Designing an antibody Fv against 5-carboxymethyl-2-hydroxymuconate isomerase

The target is 5-carboxymethyl-2-hydroxymuconate isomerase from Roseobacteraceae. The site combines an alanine-rich helical face, with acidic residues at its ends, and a nearby proline-containing loop.

Target sequence: MPHLTLEHSAPLAESHDLQALCQALFDSLAALPEVPNPSSLKIRTIPCPVWVIGSEPSSFVHGTLLALPGRTDAQKAAMTAAVISTLSEFLPDVGSLSVNFGVLDAAYDKRTL

Starting Fv: VH: QVQLQESGPGLVKPSETLSLTCTVSGFDVKNQIWHWVRQAPGKGLEWLGVIFPSGYVDYNTPFTSRLTISVDTSKNQFSLKLSSVTAADTAVYYCARERGTYFDHWGQGTLVTVSS VL: EIVLTQSPDFQSVTPKEKVTITCRASQSVRDQLHWYQQKPDQSPKLLIKHASELASGIPSRFSGSGSGTDFTLTINSLEAEDAATYYCQQGYDMPFTFGQGTKLEIK

Modelled complex:
């Protein structure tokens, strides 16, 4: 059920292989015991054509990782660690990398074919 | 390319604090998962604790009141402090990096002897 | 905490023989079981990750299998340099734990 959305400064899509980044993030999260069902992972990017950040270099990626309730603080920390370490290795020159864990409401519906 | 090196005093008196530093080369210490593991002479491996990039720590139950793991990004180091040591804390201490729940890099280990 | 029990504790083996070491977990760890080699006065070295995946630079004579609670490390044709102590480690749940170790000696 985890969703990972990467908002980023738009030029990043031209200078980096973001499909390969999404695959690396999928692989990193899928390896974790905190993700017992990797087929439920959904990872995507959203380019931001207009942005301002208070630091240099003026480029960023912010990940929002959403998952259903029930994980402990240690489990959440392990998941955000996998994301930030993968982002850091793939994107060593990006000025700001961050990830936050958010809890989905229990009123969550899905259908899978 | 990636190297981990433990350093600190080899001898610590009982009731004092054991303090070790792991110097990291080839990686930025800030965005990795760092562990401490020890091995008493002739014994097996014992996991002590972890620090995540977020600053969250988790310590093995026997050590929760005595152990502190911290990161110094300015020196590219992370450290261990173990207070109120006894002879039972005599061991080789290893720092290690976690990748995907396994340890892919280990320091060489440093022997700490607790003796009066 | 999850207890890992290795078998045997010690084995003396002839070169070129097949060696099998087992690790049993007190509860399921899925595929979160890893194997290390430790030679005297050295740090542990990763051999197998996630039960069966060979680590970078490790000879193909090493293999791992299992899932859940029962895991096996196999050395298909033992070489003299394989004399060491072998440890399993689970990364399924904190605290991470190690097996008690299996010492291999060469006859």
């Amino acid at each position: 059920m985890p969703h990972l959305t990467l908002e980023h400064s738009a030029p990043l899509a031209e200078s980096h292989d973001l499909q390969a980044l999404c695959q690396a993030l999928f692989d990193s999260l899928a390896a974790l015991p905190e993700v017992p069902n990797p087929s439920s992972l959904k990872i995507r990017t959203i380019p931001c054509p207009v942005w301002v950040i208070g630091s240099e270099p003026s480029s960023f990626v912010h990940g929002t990782l959403l998952a259903l309730p029930g994980r402990t603080d240690a489990q959440k920390a392990a998941m955000t660690a996998a994301v930030i370490s993968t982002l850091s290795e793939f994107l060593p020159d990006v000025g700001s990398l961050s990830v936050n864990f958010g809890v989905l409401d229990a009123a969550y519906d899905k259908r899978t074919l | 390319q990636v190297q981990l090196q433990e350093s600190g005093p080899g001898l610590v008196k009982p009731s004092e604090t054991l303090s070790l530093t792991c110097t990291v080369s080839g990686f930025d210490v800030k965005n990795q998962i760092w562990h401490w593991v020890r091995q008493a002479p002739g014994k097996g491996l014992e996991w002590l604790g972890v620090i995540f990039p977020s600053g969250y720590v988790d310590y093995n139950t026997p050590f929760t009141s005595r152990l502190t793991i911290s990161v110094d990004t300015s020196k590219n180091q992370f450290s261990l402090k173990l207070s109120s040591v006894t002879a039972a804390d005599t061991a080789v201490y290893y720092c290690a990096r976690e990748r995907g729940t396994y340890f892919d890099h280990w320091g060489q280990g440093t022997l700490v002897t607790v003796s009066s | 905490e999850i207890v890992l029990t290795q078998s045997p504790d010690f084995q003396s083996v002839t070169p070129k023989e097949k060696v099998t070491i087992t690790c049993r977990a007190s509860q399921s760890v899925r595929d979160q079981l890893h194997w290390y080699q430790q030679k005297p006065d050295q740090s542990p070295k990763l051999l197998i990750k996630h039960a069966s995946e060979l680590a970078s630079g490790i000879p193909s004579r090493f293999s791992g299998s299992g899932s859940g609670t029962d895991f096996t490390l196999t050395i298909n044709s033992l070489e003299a340099e394989d004399a060491a102590t072998y440890y399993c480690q689970q990364g399924y749940d904190m605290p991470f734990t190690f097996g008690q170790g299996t010492k291999l000696e060469i006859k």

H: and L: mark the binder's heavy and light chains, and target residues have no prefix. Numbering is sequential along each chain. All structures and effects on binding here are computational predictions, not measurements.

1. Should I prioritize H:N31Q, H:F52I and L:H50W together when choosing which binders to make? Prediction: No, modelled binding falls sharply. In the parent sequence, H:N31 hydrogen-bonds to S88, H:F52 rests against A77 and A78, and L:H50 grazes A31. The variant cannot be placed reliably on the target. A longer amide, a lost aromatic ring or a bulky tryptophan could each disturb the fit, but this trial cannot separate them.

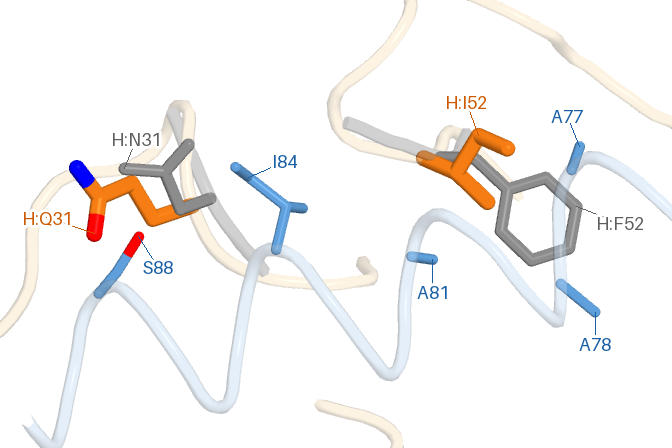
H:N31Q and H:F52I are overlaid on the parent pose near A77, A78 and S88, with old side chains gray, new ones orange and target residues blue. Each close-up shows one of several predicted models, with close polar atoms joined by dashes; a bond that most other predictions lack is treated as absent in the text.

2. Is it true that H:Y56F with H:R99Y would leave binding unaffected? Prediction: No, binding is expected to drop steeply. H:Y56 in CDR-H2 lies against D73, A74 and A77, while H:R99 in CDR-H3 forms a salt bridge with E89. The variant has no dependable pose. Losing the charge opposite E89 seems more serious than losing a hydroxyl, though neither mutation is tested alone.

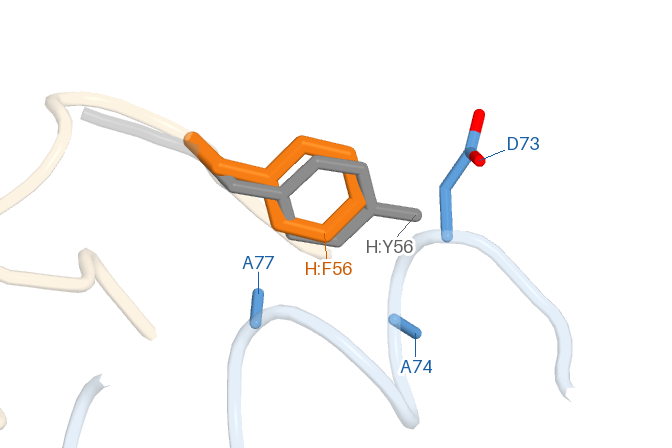
H:Y56F is overlaid on the parent pose beside D73, A74 and A77.

3. Does H:I33F raise, lower or preserve binding? Prediction: It greatly lowers computed binding. H:I33 in CDR-H1 sits against A81, and with phenylalanine no convincing complex emerges. Alanine lets a partner approach the helix closely, so the larger ring probably lacks room.

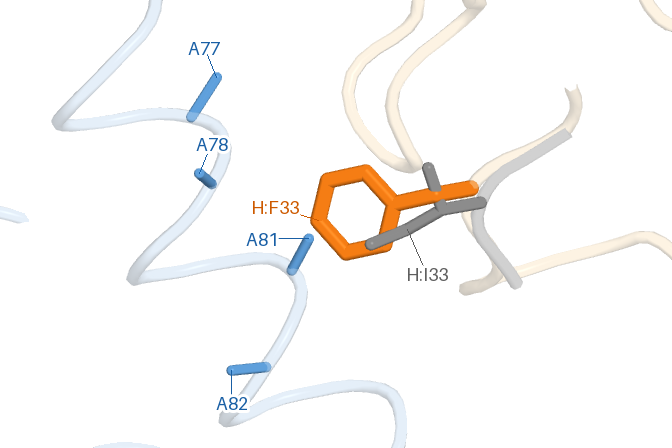
H:I33F is overlaid on the parent pose near A77, A78, A81 and A82.

4. Should I prioritize L:H50F? Prediction: No, expected binding falls a long way. This CDR-L2 histidine only brushes A31, yet replacing it leaves the binding mode uncertain. So slight a contact does not explain the loss, although histidine's smaller size or polarity may matter.

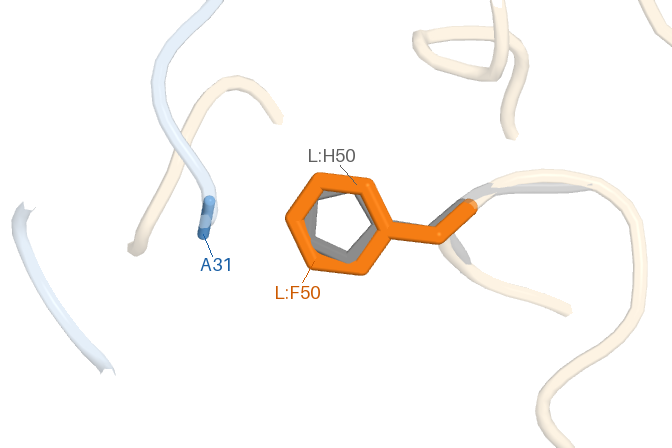
L:H50F is overlaid on the parent pose next to A31.

5. Would H:F52S leave binding unaffected? Prediction: No, modelled binding drops heavily. The CDR-H2 phenylalanine covers A77 and A78, whereas the serine variant finds no reliable placement. A small polar side chain presumably cannot bury these methyl groups as a broad ring does. This also makes H:F52I a plausible contributor in trial 1.

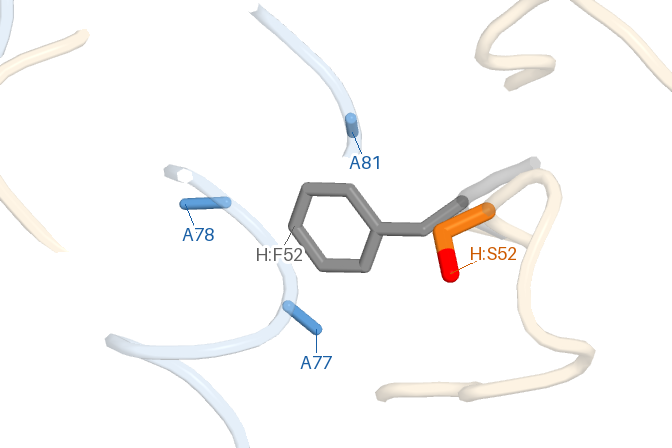
H:F52S is shown with A77, A78 and A81.

6. Do H:Y56V, L:R30F and L:H50K together raise, lower or preserve binding? Prediction: They lower computed binding severely. In the parent sequence, H:Y56 meets the helix, L:H50 skims A31, and L:R30 leans on P36 while hydrogen-bonding to the P33 backbone. The new contacts are too uncertain to assign. Phenylalanine cannot supply arginine's hydrogen bond, and trial 4 suggests L:H50 is sensitive, but the responsibility remains unresolved.

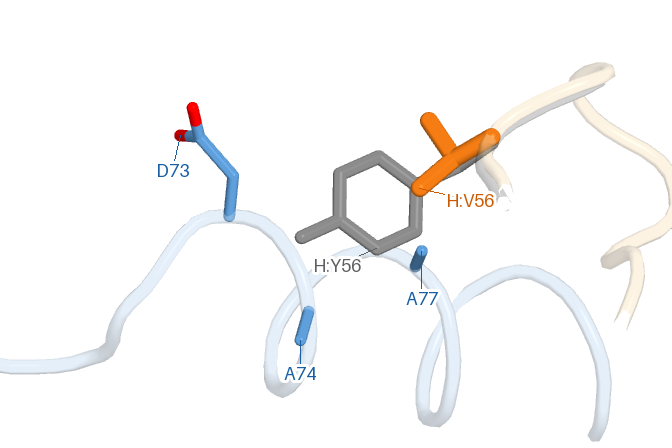
H:Y56V is overlaid on the parent pose beside D73, A74 and A77.

7. Should I prioritize L:Q32H? Prediction: Yes, predicted binding rises. The CDR-L1 glutamine hydrogen-bonds to the A31 backbone and touches P33. Histidine gives up that bond but lies against both P33 and the target's leucine L32, suggesting that a compact ring suits this loop better than a flexible amide. L:Q32H joins the parent sequence.

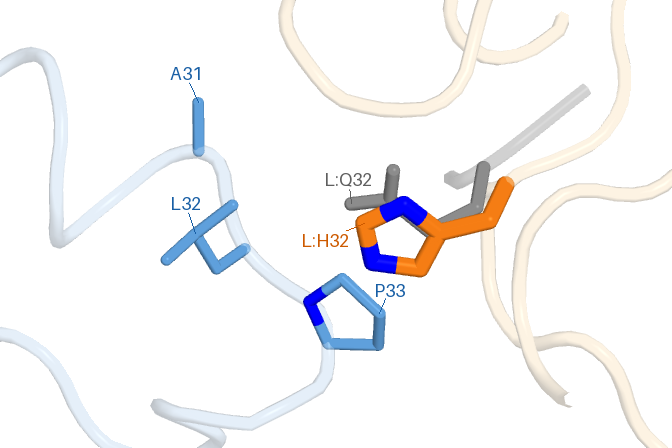
L:Q32H is shown with target residues A31, L32 and P33.

8. Is it true that H:Q32A would leave binding unaffected? Prediction: No, modelled binding drops. This CDR-H1 glutamine donates a hydrogen bond to E89, while alanine only just reaches S85. Elsewhere, L:R30 loses its packing against P36. The missing polar contact is a likely cause, and glutamine stays.

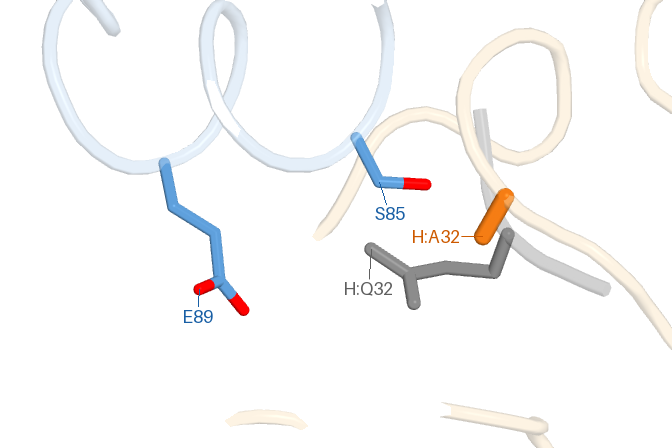
H:Q32A is shown with S85 and E89.

9. Does H:D58S with L:G91E raise, lower or preserve binding? Prediction: The pair lowers expected binding sharply. H:D58 lightly touches A74, as L:G91 does P33, and the variant has no trustworthy pose. Replacing glycine with a long, charged side chain may crowd the proline, but a cost from H:D58S cannot be excluded.

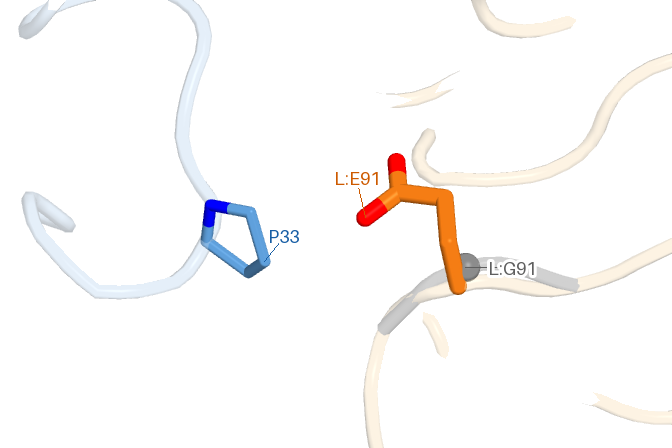
L:G91E is overlaid on the parent pose next to P33.

10. Should I prioritize L:D31K? Prediction: Yes, computed binding rises. Neither side chain at this CDR-L1 position keeps a consistent contact with the target, so contacts do not explain the gain. A switch from negative to positive charge might suit a site bearing acids such as E34. The mutation is carried forward.

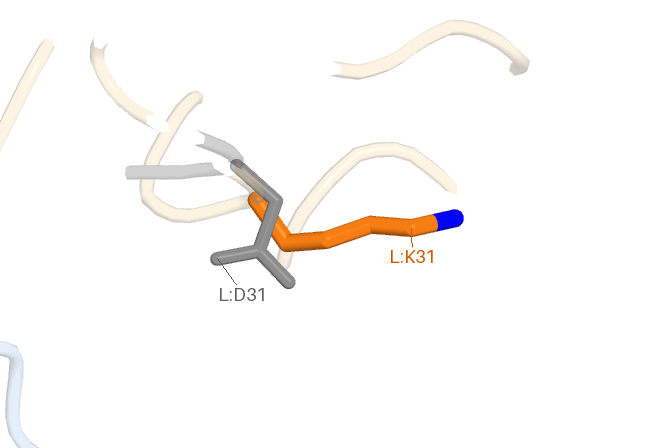
L:D31K is shown with no target residue close enough to draw.

11. Would H:S54M with L:R30Y leave binding unaffected? Prediction: No, a large drop is expected. H:S54 grazes A77, and L:R30 now both rests on P36 and hydrogen-bonds to its backbone. The variant cannot be positioned with confidence. Methionine may crowd the helix, or tyrosine may be a poor substitute for arginine's flexible reach and charge.

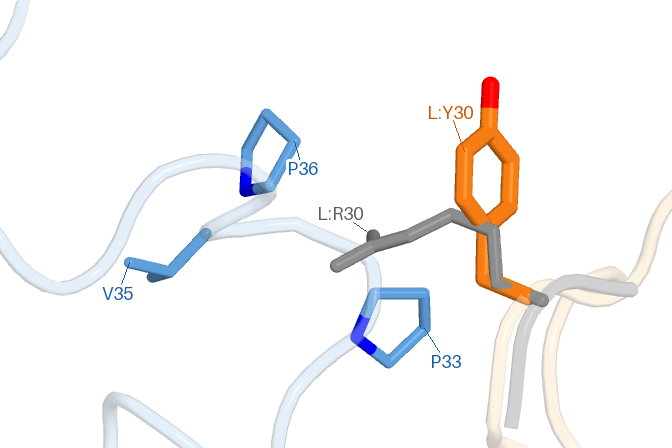
L:R30Y is shown with P33, V35 and P36.

12. Do H:T101N, L:R30S and L:H32Q together raise, lower or preserve binding? Prediction: They greatly lower modelled binding. All three parent residues hold the target loop: H:T101 at P33, L:R30 at P36, and L:H32 at P33 and the preceding leucine. No clear pose remains. Undoing the gain of trial 7 probably contributes, while the shares of the more polar asparagine and the shorter serine are unknown.

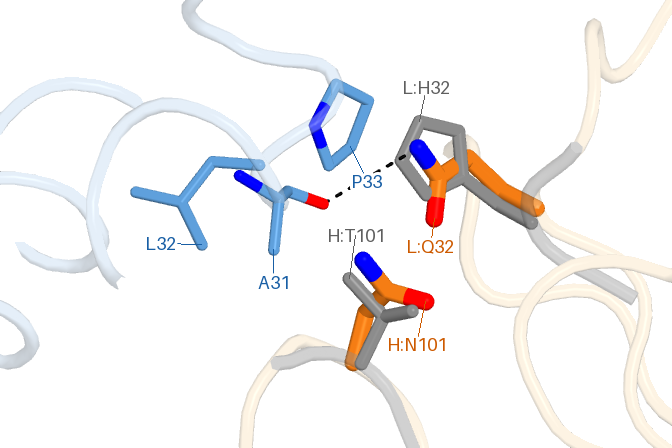
L:H32Q and H:T101N are shown with target residues A31, L32 and P33.

13. Should I prioritize the combination of H:F27D, H:Y56V and H:G100S? Prediction: Yes, predicted binding rises. H:D27 gives up the phenylalanine's contact with E89, and H:S100 brushes A31 as glycine does. H:V56 keeps D73 and A77 but releases A74, against which H:F52 and H:D58 now settle. Meanwhile H:N31 loses its contact with I84, and H:R97 its salt bridge to E89. The smaller valine may let CDR-H2 fit more closely, but no single mutation can take the credit. All three enter the parent sequence, so H:Y56V, also present in trial 6, is at least tolerated in this setting.

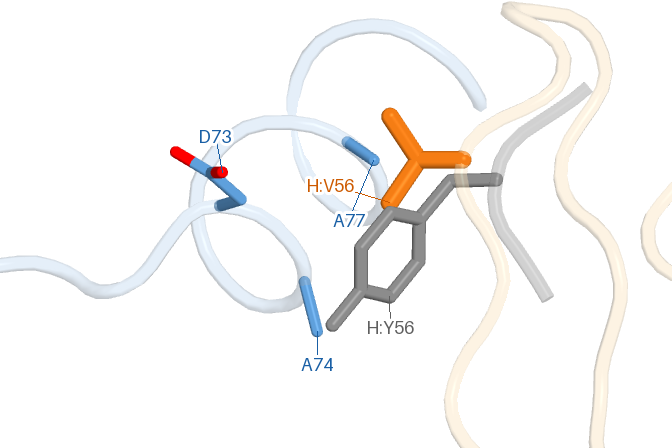
H:Y56V is shown with D73, A74 and A77.

14. Is it true that L:E53T would leave binding unaffected? Prediction: Yes, computed binding is essentially unchanged. Neither residue at this CDR-L2 position steadily engages the target. Removing a negative charge thus does not appear to help everywhere, and the parent sequence keeps glutamate.

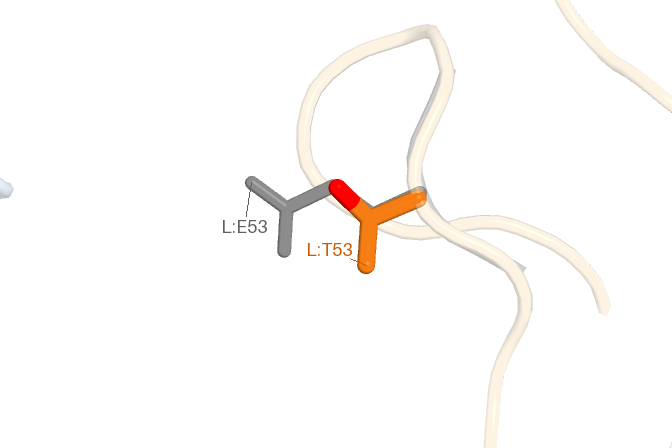
L:E53T is shown with no target residue close enough to draw.

15. Does H:D28P with L:M94Y raise, lower or preserve binding? Prediction: The pair raises modelled binding. In CDR-L3, L:M94 has no lasting target contact, whereas tyrosine reaches A74. Neither H:D28 nor H:P28 steadily touches the target, but nearby H:N31 regains I84. The ring may add nonpolar coverage and the proline may stiffen CDR-H1, though their effects are not separated. Both are kept.

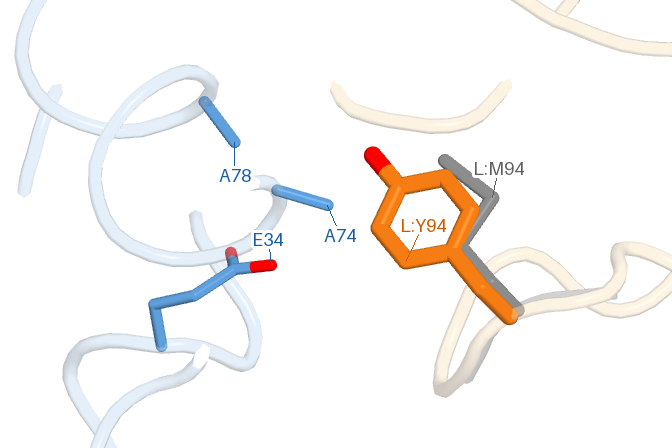
L:M94Y is shown with E34, A74 and A78.

The best design is that of trial 15, which carries H:F27D, H:D28P, H:Y56V, H:G100S, L:D31K, L:Q32H and L:M94Y. It is predicted to bind far better than the starting Fv, with a confidently modelled interface.

Final Fv: VH: QVQLQESGPGLVKPSETLSLTCTVSGDPVKNQIWHWVRQAPGKGLEWLGVIFPSGVVDYNTPFTSRLTISVDTSKNQFSLKLSSVTAADTAVYYCARERSTYFDHWGQGTLVTVSS VL: EIVLTQSPDFQSVTPKEKVTITCRASQSVRKHLHWYQQKPDQSPKLLIKHASELASGIPSRFSGSGSGTDFTLTINSLEAEDAATYYCQQGYDYPFTFGQGTKLEIK

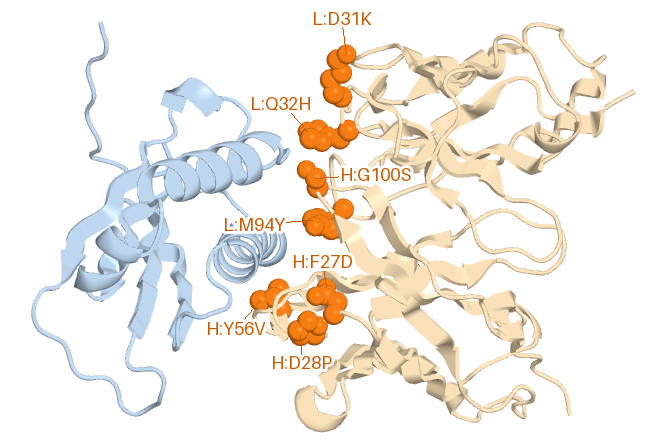
The final complex shows the target in pale blue and the binder in pale orange, with side chains that differ from the start as orange spheres.

Along the target's alanine-rich helix, the predictions favor closely fitted nonpolar side chains: aromatic H:F52 over A74, A77 and A78, branched H:I33 on A81, and H:P53 on A81 and I84. Compact H:V56 and aromatic L:Y94 extend this patch, though their support comes only from combined mutations. At the helix's polar end, the favored design has H:N31 hydrogen-bonding to S88 and positive H:R99 pairing with E89. Glutamine is preferred to alanine at H:Q32, although its bond to E89 is not among the final contacts.

At the loop, the predictions favor surrounding P33 with H:T101 and the rings of L:H32 and L:Y92, while L:R30 donates a hydrogen bond to the P36 backbone and L:K31 supplies a nearby positive charge. They argue against a bulky ring at H:I33, a small polar residue at H:F52 and phenylalanine at L:H50. Replacing L:R30, H:R99 or H:T101, or enlarging H:S54 or L:G91, also looks risky, although each is tested only alongside other mutations.